Nanobody recognition of a loop-rich face of UPF0301 protein GX841_06335

This site on UPF0301 protein GX841_06335, from Bacteroidota, posed a mixed chemical problem. It is largely made of loops, where exposed backbone and hydrophobic side chains lie between acidic and basic residues, so a binder had to satisfy polar groups while covering nonpolar ones. All structures and outcomes here were predicted by computer, and none was measured in an assay.

Target sequence: MRIQDLIIKHNALKPEKGRILIAEPFLPGEPFERSVVLICEHGPNGHLGFVLNKPIGFNLDEVVSTNEKIPKIPVYLGGPVAAKRLFYVHSLGSDIKGTIPVSDQLYMDGDLNQLLSLLAREESAKDKIRFFVGYSGWIAEQLEAEIREDSWLVGKIKPKEVFQSRSSTMWKKCLRQLGDKYSVWSKYPLIPSLN

Starting nanobody: QVQLVESGGGLVQAGASLRLSCAASGSINGNLLLSLGWYRQAPGKQRELVAAIYPLTRSINYADSVKGRFTISRDRAKNMVYLQMNSLKPEDTAVYYCNFEYTYDPPGSESWGQGTQVTVSS

Structure prediction before any mutation:
């Protein structure tokens, strides 16, 4: 291991829909501390994503009104913008009306009643969807600047991992998947040793 | 649009009990529940909160006049809200309304039932 491998530096991957942002170990500001953000919209006017690994401690059936008998599904804090609204990412198919493609097999939003009906009919569907309150947003060039400032690494994620990785380990796992050079971030203490 | 239908009202003697039910149905469009509960309005009076559940904080609030006598509960599987009213007093006479309030923008989006009459005779 070279000394330069110990310095926090962003990688060469570009942000795009379906890729992830992995927070540097000391990035401040809830909910971004040691966060993994899925990029769902990427364009010249700005970017939108959801923090994947910050559950807020309640289930969907607590916060919606539905006649469908849905399984218990945790809700996540996707980001600080529009924190009063429900958003979702899923791999339940392009046939859901109004769903927005993110990448191969990943979709954003769509007709919530169709999604709740599917969840009631098919237990396994709960493993192919994640619900959020709020989203993370960047204005034009802001994300690129944050990457240049070493706030984020850009990574890849399989659709299955979006829904099935444990929140408590996702940040470290995503770092290690980038290779040994970046795994050093996963070893930093959560609170710096000097106050 | 969520639709709300109340039932369980009636005429009872002071000291009696009643259970009000609110059946919710219909669809949501990405709205979260801010609150769900019961209000009441006596003739010539302003509508007042009786009891509410706040799902996002998991808290329950009761009007001071009903604390210890009334209990709100929710059956999520049946999409029902209940108000168990014990030790009823003539002052509890009112039309009782079920209300769901949503967090959606624009603020103040809500659903109301048409109400159910509760009359408590002395």
């Amino acid at each position: 291991m070279r000394i330069q491998d110990l310095i926090i530096k962003h990688n060469a991957l570009k942000p795009e829909k379906g890729r992830i942002l992995i927070a540097e170990p000391f990035l401040p500001g809830e909910p971004f501390e040691r966060s993994v953000v899925l990029i769902c919209e990427h364009g010249p006017n700005g970017h939108l994503g959801f923090v994947l690994n910050k559950p807020i401690g309640f289930n969907l059936d607590e916060v919606v009104s539905t006649n469908e008998k849905i399984p218990k599904i945790p809700v996540y804090l996707g980001g600080p913008v529009a924190a009063k609204r429900l958003f979702y990412v899923h791999s339940l198919g392009s046939d859901i009306k109004g769903t927005i493609p993110v990448s191969d097999q990943l979709y954003m939003d769509g007709d919530l009643n169709q999604l709740l009906s599917l969840l009631a009919r098919e237990e396994s569907a709960k493993d192919k969807i994640r619900f959020f309150v709020g989203y993370s947003g960047w204005i034009a060039e802001q994300l690129e600047a944050e990457i240049r400032e070493d706030s984020w690494l850009v990574g890849k994620i399989k659709p299955k991992e979006v829904f099935q990785s444990r929140s408590s380990t996702m940040w470290k796992k995503c770092l290690r998947q980038l290779g040994d050079k970046y795994s050093v971030w996963s070893k930093y203490p959560l609170i710096p040793s000097l106050n | 649009q969520v639709q709300l239908v109340e039932s369980g009202g009636g005429l009872v003697q002071a000291g009696a009990s009643l259970r009000l039910s609110c059946a919710a149905s219909g669809s949501i469009n990405g709205n979260l529940l801010l609150s769900l509960g019961w209000y009441r309005q006596a003739p010539g009076k302003q509508r007042e909160l009786v009891a509410a559940i706040y799902p996002l904080t998991r808290s329950i609030n009761y009007a001071d006049s009903v604390k210890g006598r009334f209990t709100i509960s929710r059956d999520r599987a049946k999409n029902m809200v209940y108000l168990q009213m014990n030790s009823l007093k003539p002052e509890d006479t009112a039309v009782y309304y079920c209300n769901f309030e949503y967090t959606y923008d624009p603020p103040g989006s809500e659903s109301w039932g048409q109400g159910t009459q509760v009359t408590v005779s002395s």

Numbering runs sequentially along each chain, not by an antibody scheme, and every swap is in the binder. In the starting design, the first lead, CDR1 lay along target V63 to S65 and reached L86. CDR2 met target F58, E62 and V63, while CDR3 touched target K84 and R85.

The first mutant was L33W. Binder L33 in CDR1 shared a backbone hydrogen bond with target V63 and rested against V63, V64 and S65. Predicted engagement of the target waned sharply. No reliable pose emerged, perhaps because an indole is too bulky where the two backbones meet.

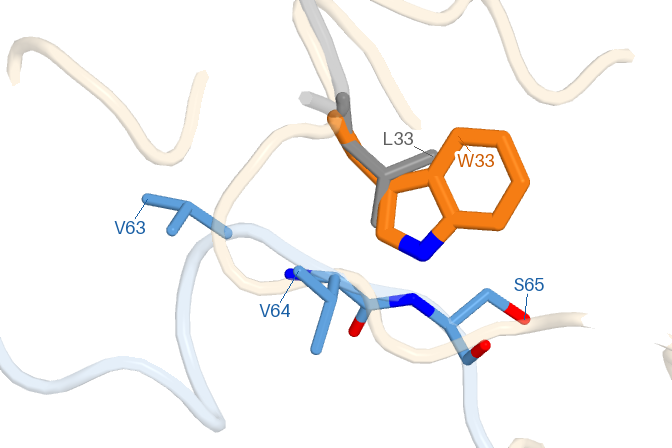
L33W near target V63, V64 and S65, with the old side chain gray, the new one orange and target residues blue. Dashes in these pictures mark polar contacts in a single prediction; the text follows the consensus of the predictions, so the two can differ.

L32F changed the neighboring leucine, which lay against target V63, K84 and L86. Relative to the current lead, it made the predicted interaction much weaker. The complex could not be modelled with confidence, suggesting that a rigid ring fitted poorly between these target segments.

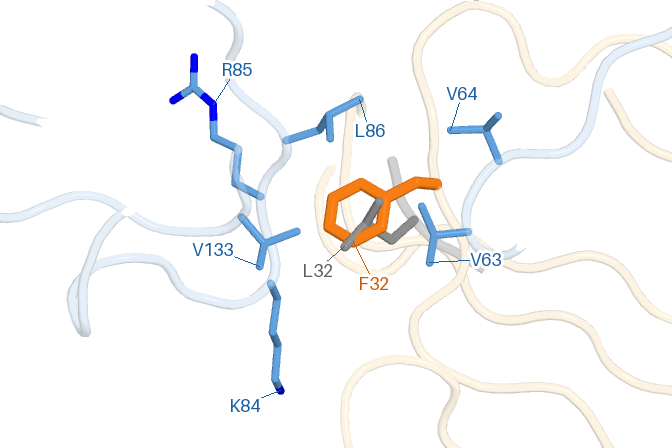
L32F among target V63, K84, R85, L86 and V133.

G108E altered a CDR3 glycine with no lasting target contact. This binder was predicted to outbind the current lead and replaced it. E108 formed a salt bridge with target K84, the likely source of the gain. The pose also shifted: binder I28 left target V64 and L112 and hydrogen-bonded to S65, while binder N29 took over from A24 at target N67.

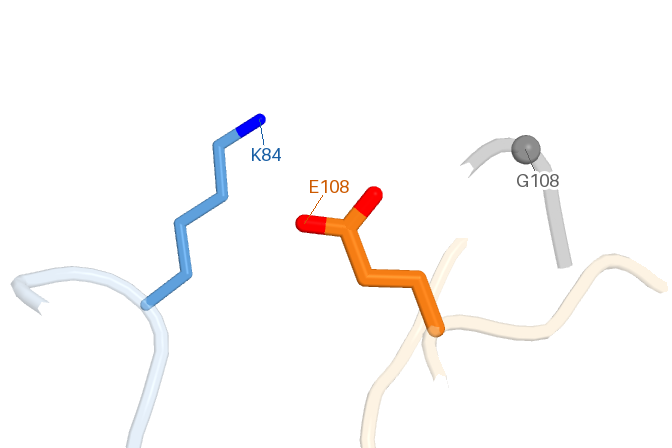
G108E beside target K84.

L33I/D105K combined two swaps. Binder L33 still lay on target V63 and S65, and D105 in CDR3 formed a salt bridge with target R85. Predicted engagement waned. I33 kept the backbone bond but lost its packing on V63, K105 found no steady partner, and binder R76 lost its salt bridge to target E62. Either the altered branching or a positive charge near R85 could have been responsible.

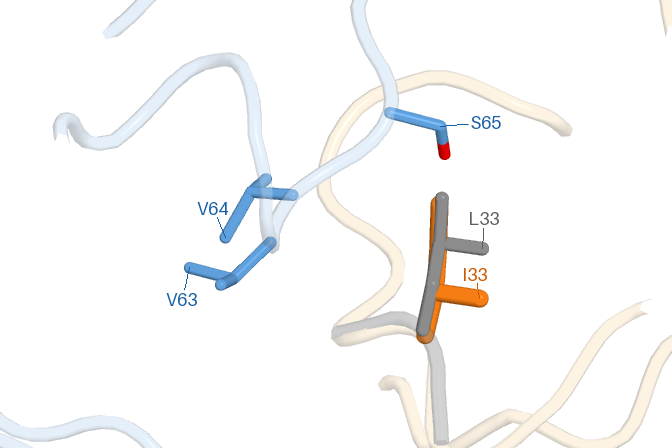
L33I beside target V63, V64 and S65.

In N31L/P106G, the original N31 paired its backbone with that of target S65, and P106 leaned on target R85. The swaps made the predicted interaction stronger, and this mutant became the current lead. L31 kept the pairing and added another backbone hydrogen bond to S65. G106 only grazed R85, and binder D105 lost its salt bridge there. Better seating of CDR1 or a more flexible CDR3 may have helped, but neither swap was tested alone.

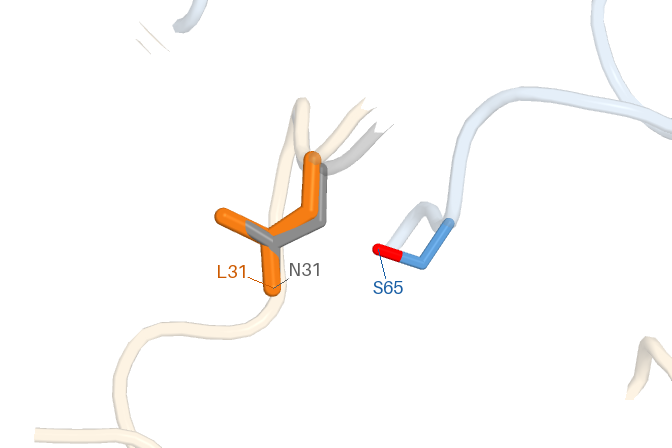
N31L beside target S65.

N29S/P55F changed an asparagine that hydrogen-bonded to target N67 and N113, and a CDR2 proline resting on target V63. This binder was predicted to underperform the current lead by a wide margin. S29 retained only the N113 bond, and F55 merely brushed target F58, E62 and V63. Binder L56 also lost V63, and R58 its salt bridge to E62. Serine was probably too short to span both asparagines, and the larger ring may have unsettled CDR2.

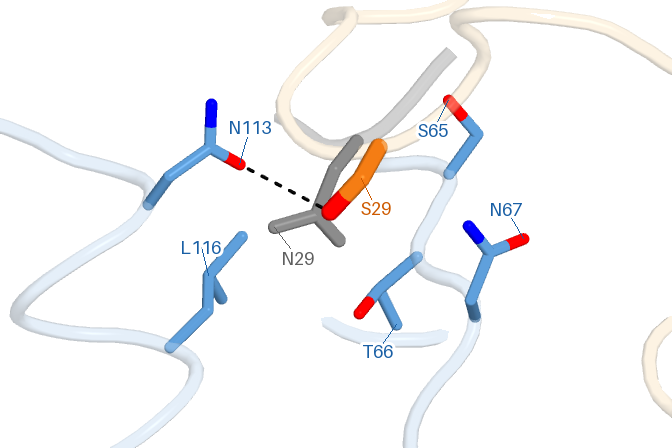
N29S near target S65, N67 and N113.

L32V/R58L involved two well-connected residues. Binder L32 now touched target V63, K84, R85, L86 and V133. Binder R58 hydrogen-bonded to the target G57 backbone, lay against F58 and formed a salt bridge with E62. Modelled engagement fell steeply. V32 reached only L86, while L58 touched F58 and E62 without either polar bond. New salt bridges from the binder's framework arginines apparently could not offset the lost reach and charge.

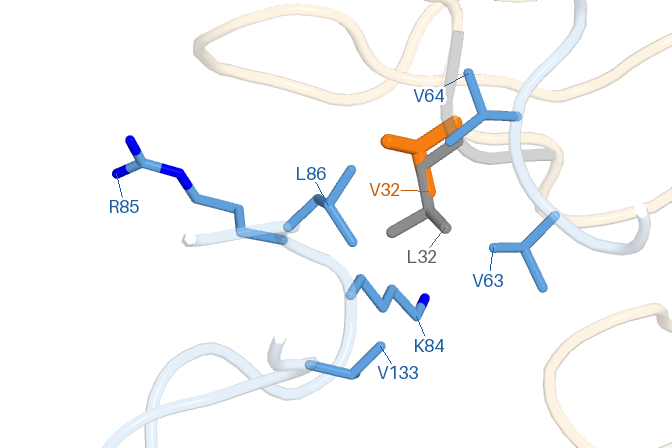
L32V among target V63, K84, R85, L86 and V133.

G30A/L34I swapped a glycine whose backbone bonded to target S65 and a leucine lying on target K84. The pair made the predicted interaction far weaker than the current lead's, and no dependable pose was found. Glycine may have allowed a turn or close approach that alanine could not, although the isoleucine could also have contributed.

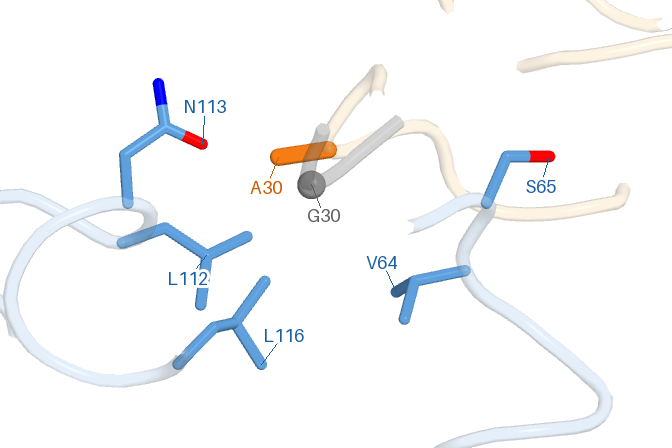
G30A near target V64, S65, L112 and N113.

In L56Y/T103L, the original L56 covered target V63, and T103 hydrogen-bonded to the target K84 backbone. The mutant was predicted to fall far short of the current lead. Its placement was uncertain, leaving no contacts to interpret. Tyrosine may have crowded V63, or the threonine hydroxyl may have been missed.

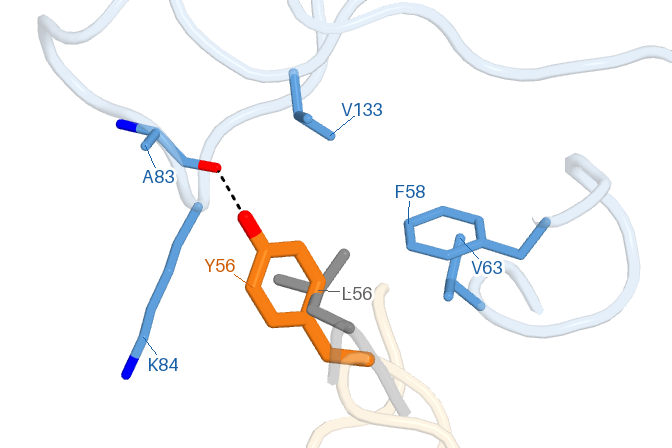
L56Y near target F58, V63, K84 and V133.

N29R/G30H replaced the binder's link to target N67 and N113 and the glycine paired with target S65. Predicted engagement dropped sharply, with no trustworthy pose. Two larger side chains may have overfilled this part of the interface, which would fit the result with alanine at position 30.

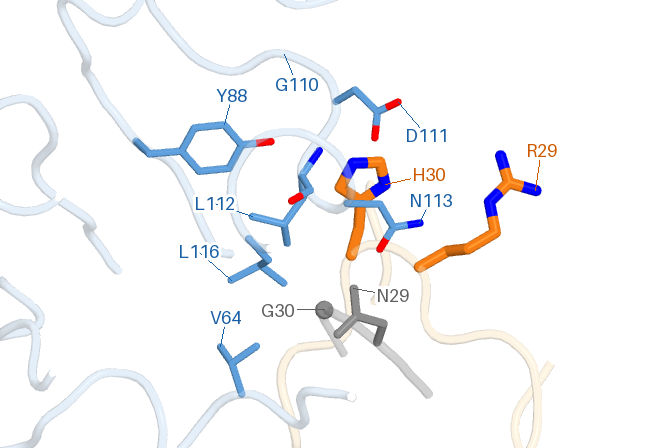
N29R/G30H near target V64, L112, N113 and L116.

R58K/Y104S changed the arginine that met target G57, F58 and E62, and a tyrosine that only skimmed target N113. Relative to the current lead, the computed interaction was weaker. K58 kept just the F58 contact, and S104 made no steady one. Although the tyrosine's share is unknown, positive charge alone seemed insufficient at position 58, where arginine's branched tip could serve two partners.

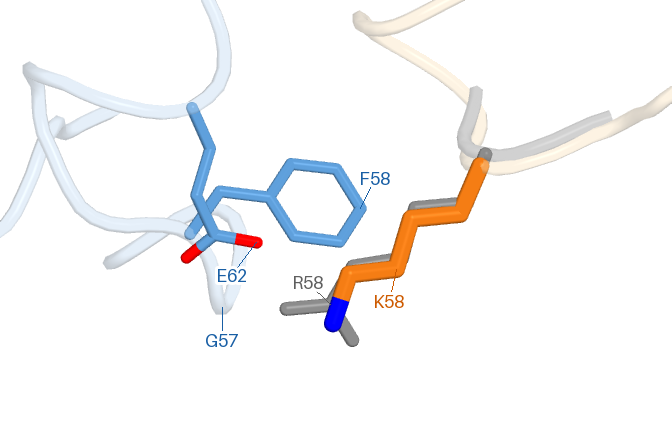
R58K beside target G57, F58 and E62.

P55M alone replaced the proline on target V63. This binder was predicted to underperform the current lead. M55 made only glancing contact with target F58, E62 and V63, and binder L32 lost target K84 and V133. As with phenylalanine, a larger residue here seemed to disturb nearby packing, suggesting that compact proline helped seat both loops.

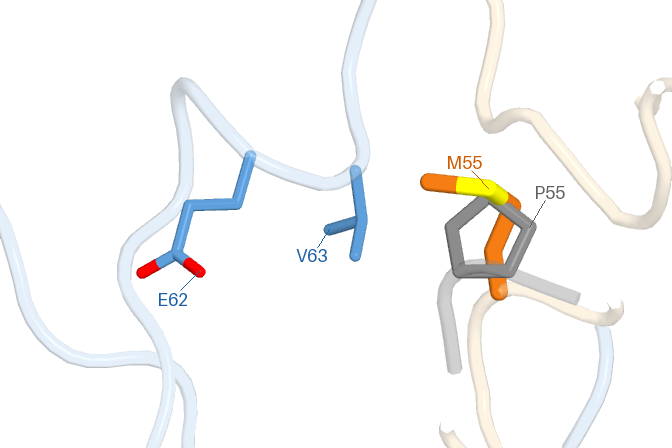
P55M beside target E62 and V63.

T57E/D105E altered two peripheral residues, with T57 just brushing target F58 and D105 just brushing target R85. Predicted engagement intensified, making this mutant the current lead. E57 remained marginal, E105 gained a backbone hydrogen bond to R85, and binder L31 gave up its extra bond to target S65. The R85 bond may have helped, but these small changes do not clearly explain the gain or assign it to either swap.

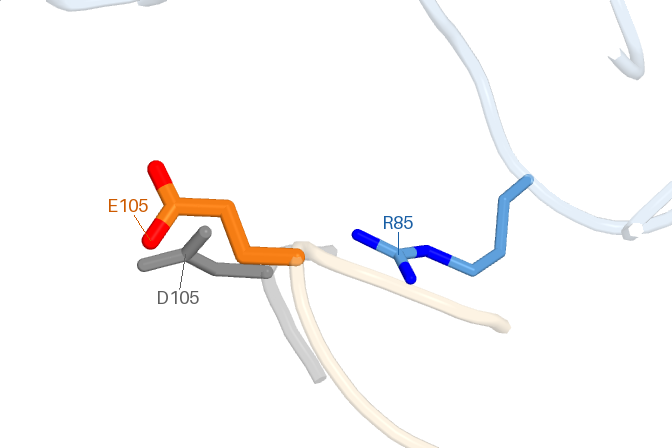
D105E beside target R85.

L34E/R58Y swapped the leucine on target K84 and the arginine at target G57, F58 and E62. It made the predicted interaction much weaker, and no credible pose remained. An acid near K84 evidently did not guarantee a gain. Tyrosine could not supply the salt bridge to E62, and glutamate may have been a poor substitute for a nonpolar contact.

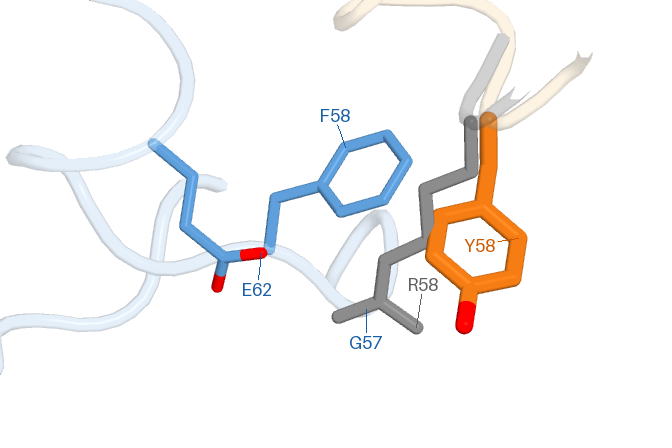
R58Y beside target G57, F58 and E62.

In L32M/L34K, the original L32 touched target V63, K84, R85 and V133, and L34 lay on K84. The mutant was predicted to bind far less well than the current lead. M32 kept those contacts and added target L86, but K34 had no steady partner. The pose shifted, and binder I28 and N29 lost their bonds to target S65 and N67. Repulsion between K34 and K84 is plausible, though methionine cannot be cleared.

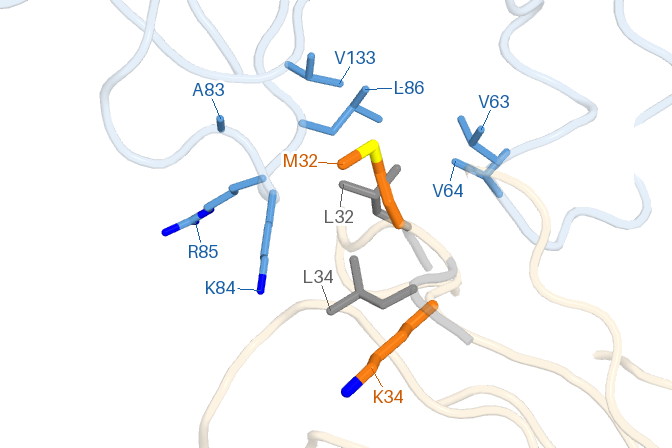
L32M/L34K near target V63, K84, R85, L86 and V133.

L34I/G106L changed the same leucine on target K84 and the glycine grazing target R85. Modelled engagement waned. I34 still lay on K84, whereas L106 made no lasting contact, hinting that glycine suited this loop better. Because isoleucine was compatible with a pose here, G30A looked the likelier cause of the earlier G30A/L34I result.

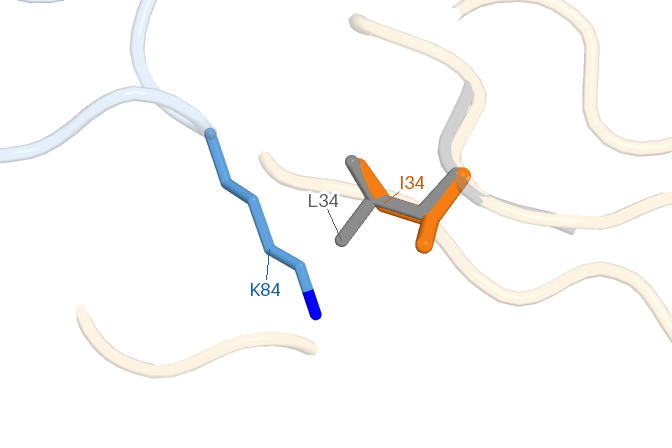
L34I beside target K84.

L33E/S109G swapped the leucine that bonded to the target V63 backbone and rested on S65, along with a serine that had no steady contact. The predicted interaction was much weaker than the current lead's. E33 kept the backbone bond, touched V63 and hydrogen-bonded to S65, while G109 stayed unengaged. Binder I28, R74 and N79 lost hydrogen bonds as R76 gained others. Burying an acid near target E62 may have been costly, or glycine may have loosened CDR3.

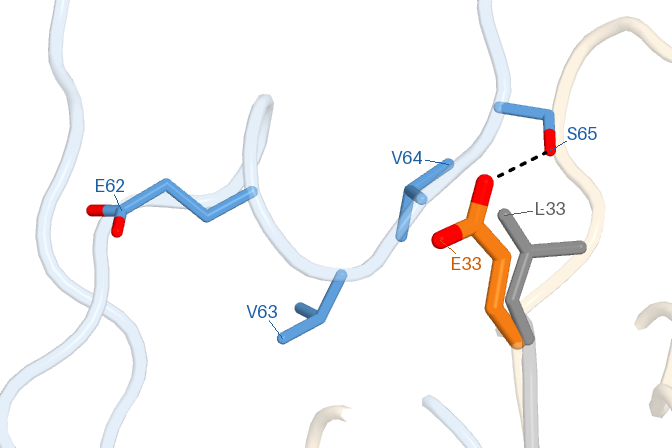
L33E near target E62, V63, V64 and S65.

The best design overall carried N31L/T57E/D105E/P106G/G108E. It was predicted to bind far better than the starting nanobody, with a confidently modelled interface.

Final nanobody: QVQLVESGGGLVQAGASLRLSCAASGSINGLLLLSLGWYRQAPGKQRELVAAIYPLERSINYADSVKGRFTISRDRAKNMVYLQMNSLKPEDTAVYYCNFEYTYEGPESESWGQGTQVTVSS

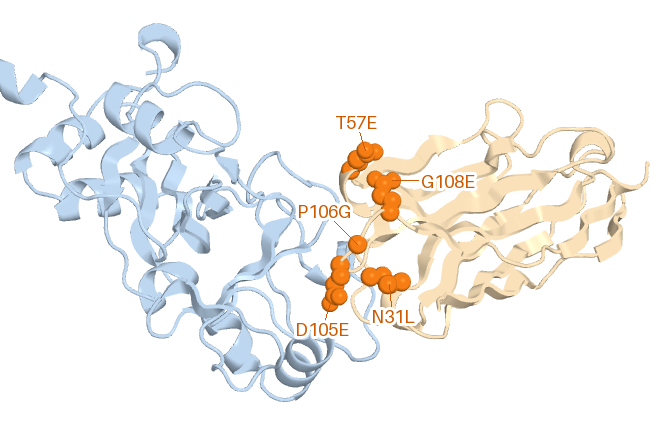
The final complex, with the target pale blue, the binder pale orange and side chains differing from the start as orange spheres.

For this target, the predictions favored a CDR1 whose backbone pairs with target V63 and S65 through binder positions 30, 31 and 33. They favored glycine at 30, asparagine at 29 to span target N67 and N113, and leucines at 32 to 34, with L32 settled among target V63, K84, R85 and V133. In CDR2, the preferred residues were P55 and L56 over target V63, and arginine at 58 for target G57, F58 and E62. Predicted gains came mostly in CDR3, most clearly from binder E108 opposite target K84. Binder T103 also held the K84 backbone, and E105 and G106 arrived with partner swaps.

The predictions argued against aromatics at binder positions 32 and 33 and larger residues at 55. With less certainty, because the swaps came in pairs, they also disfavored enlarging G30, replacing R58, placing charge at 33 or 34, and bringing lysine toward target K84 and R85.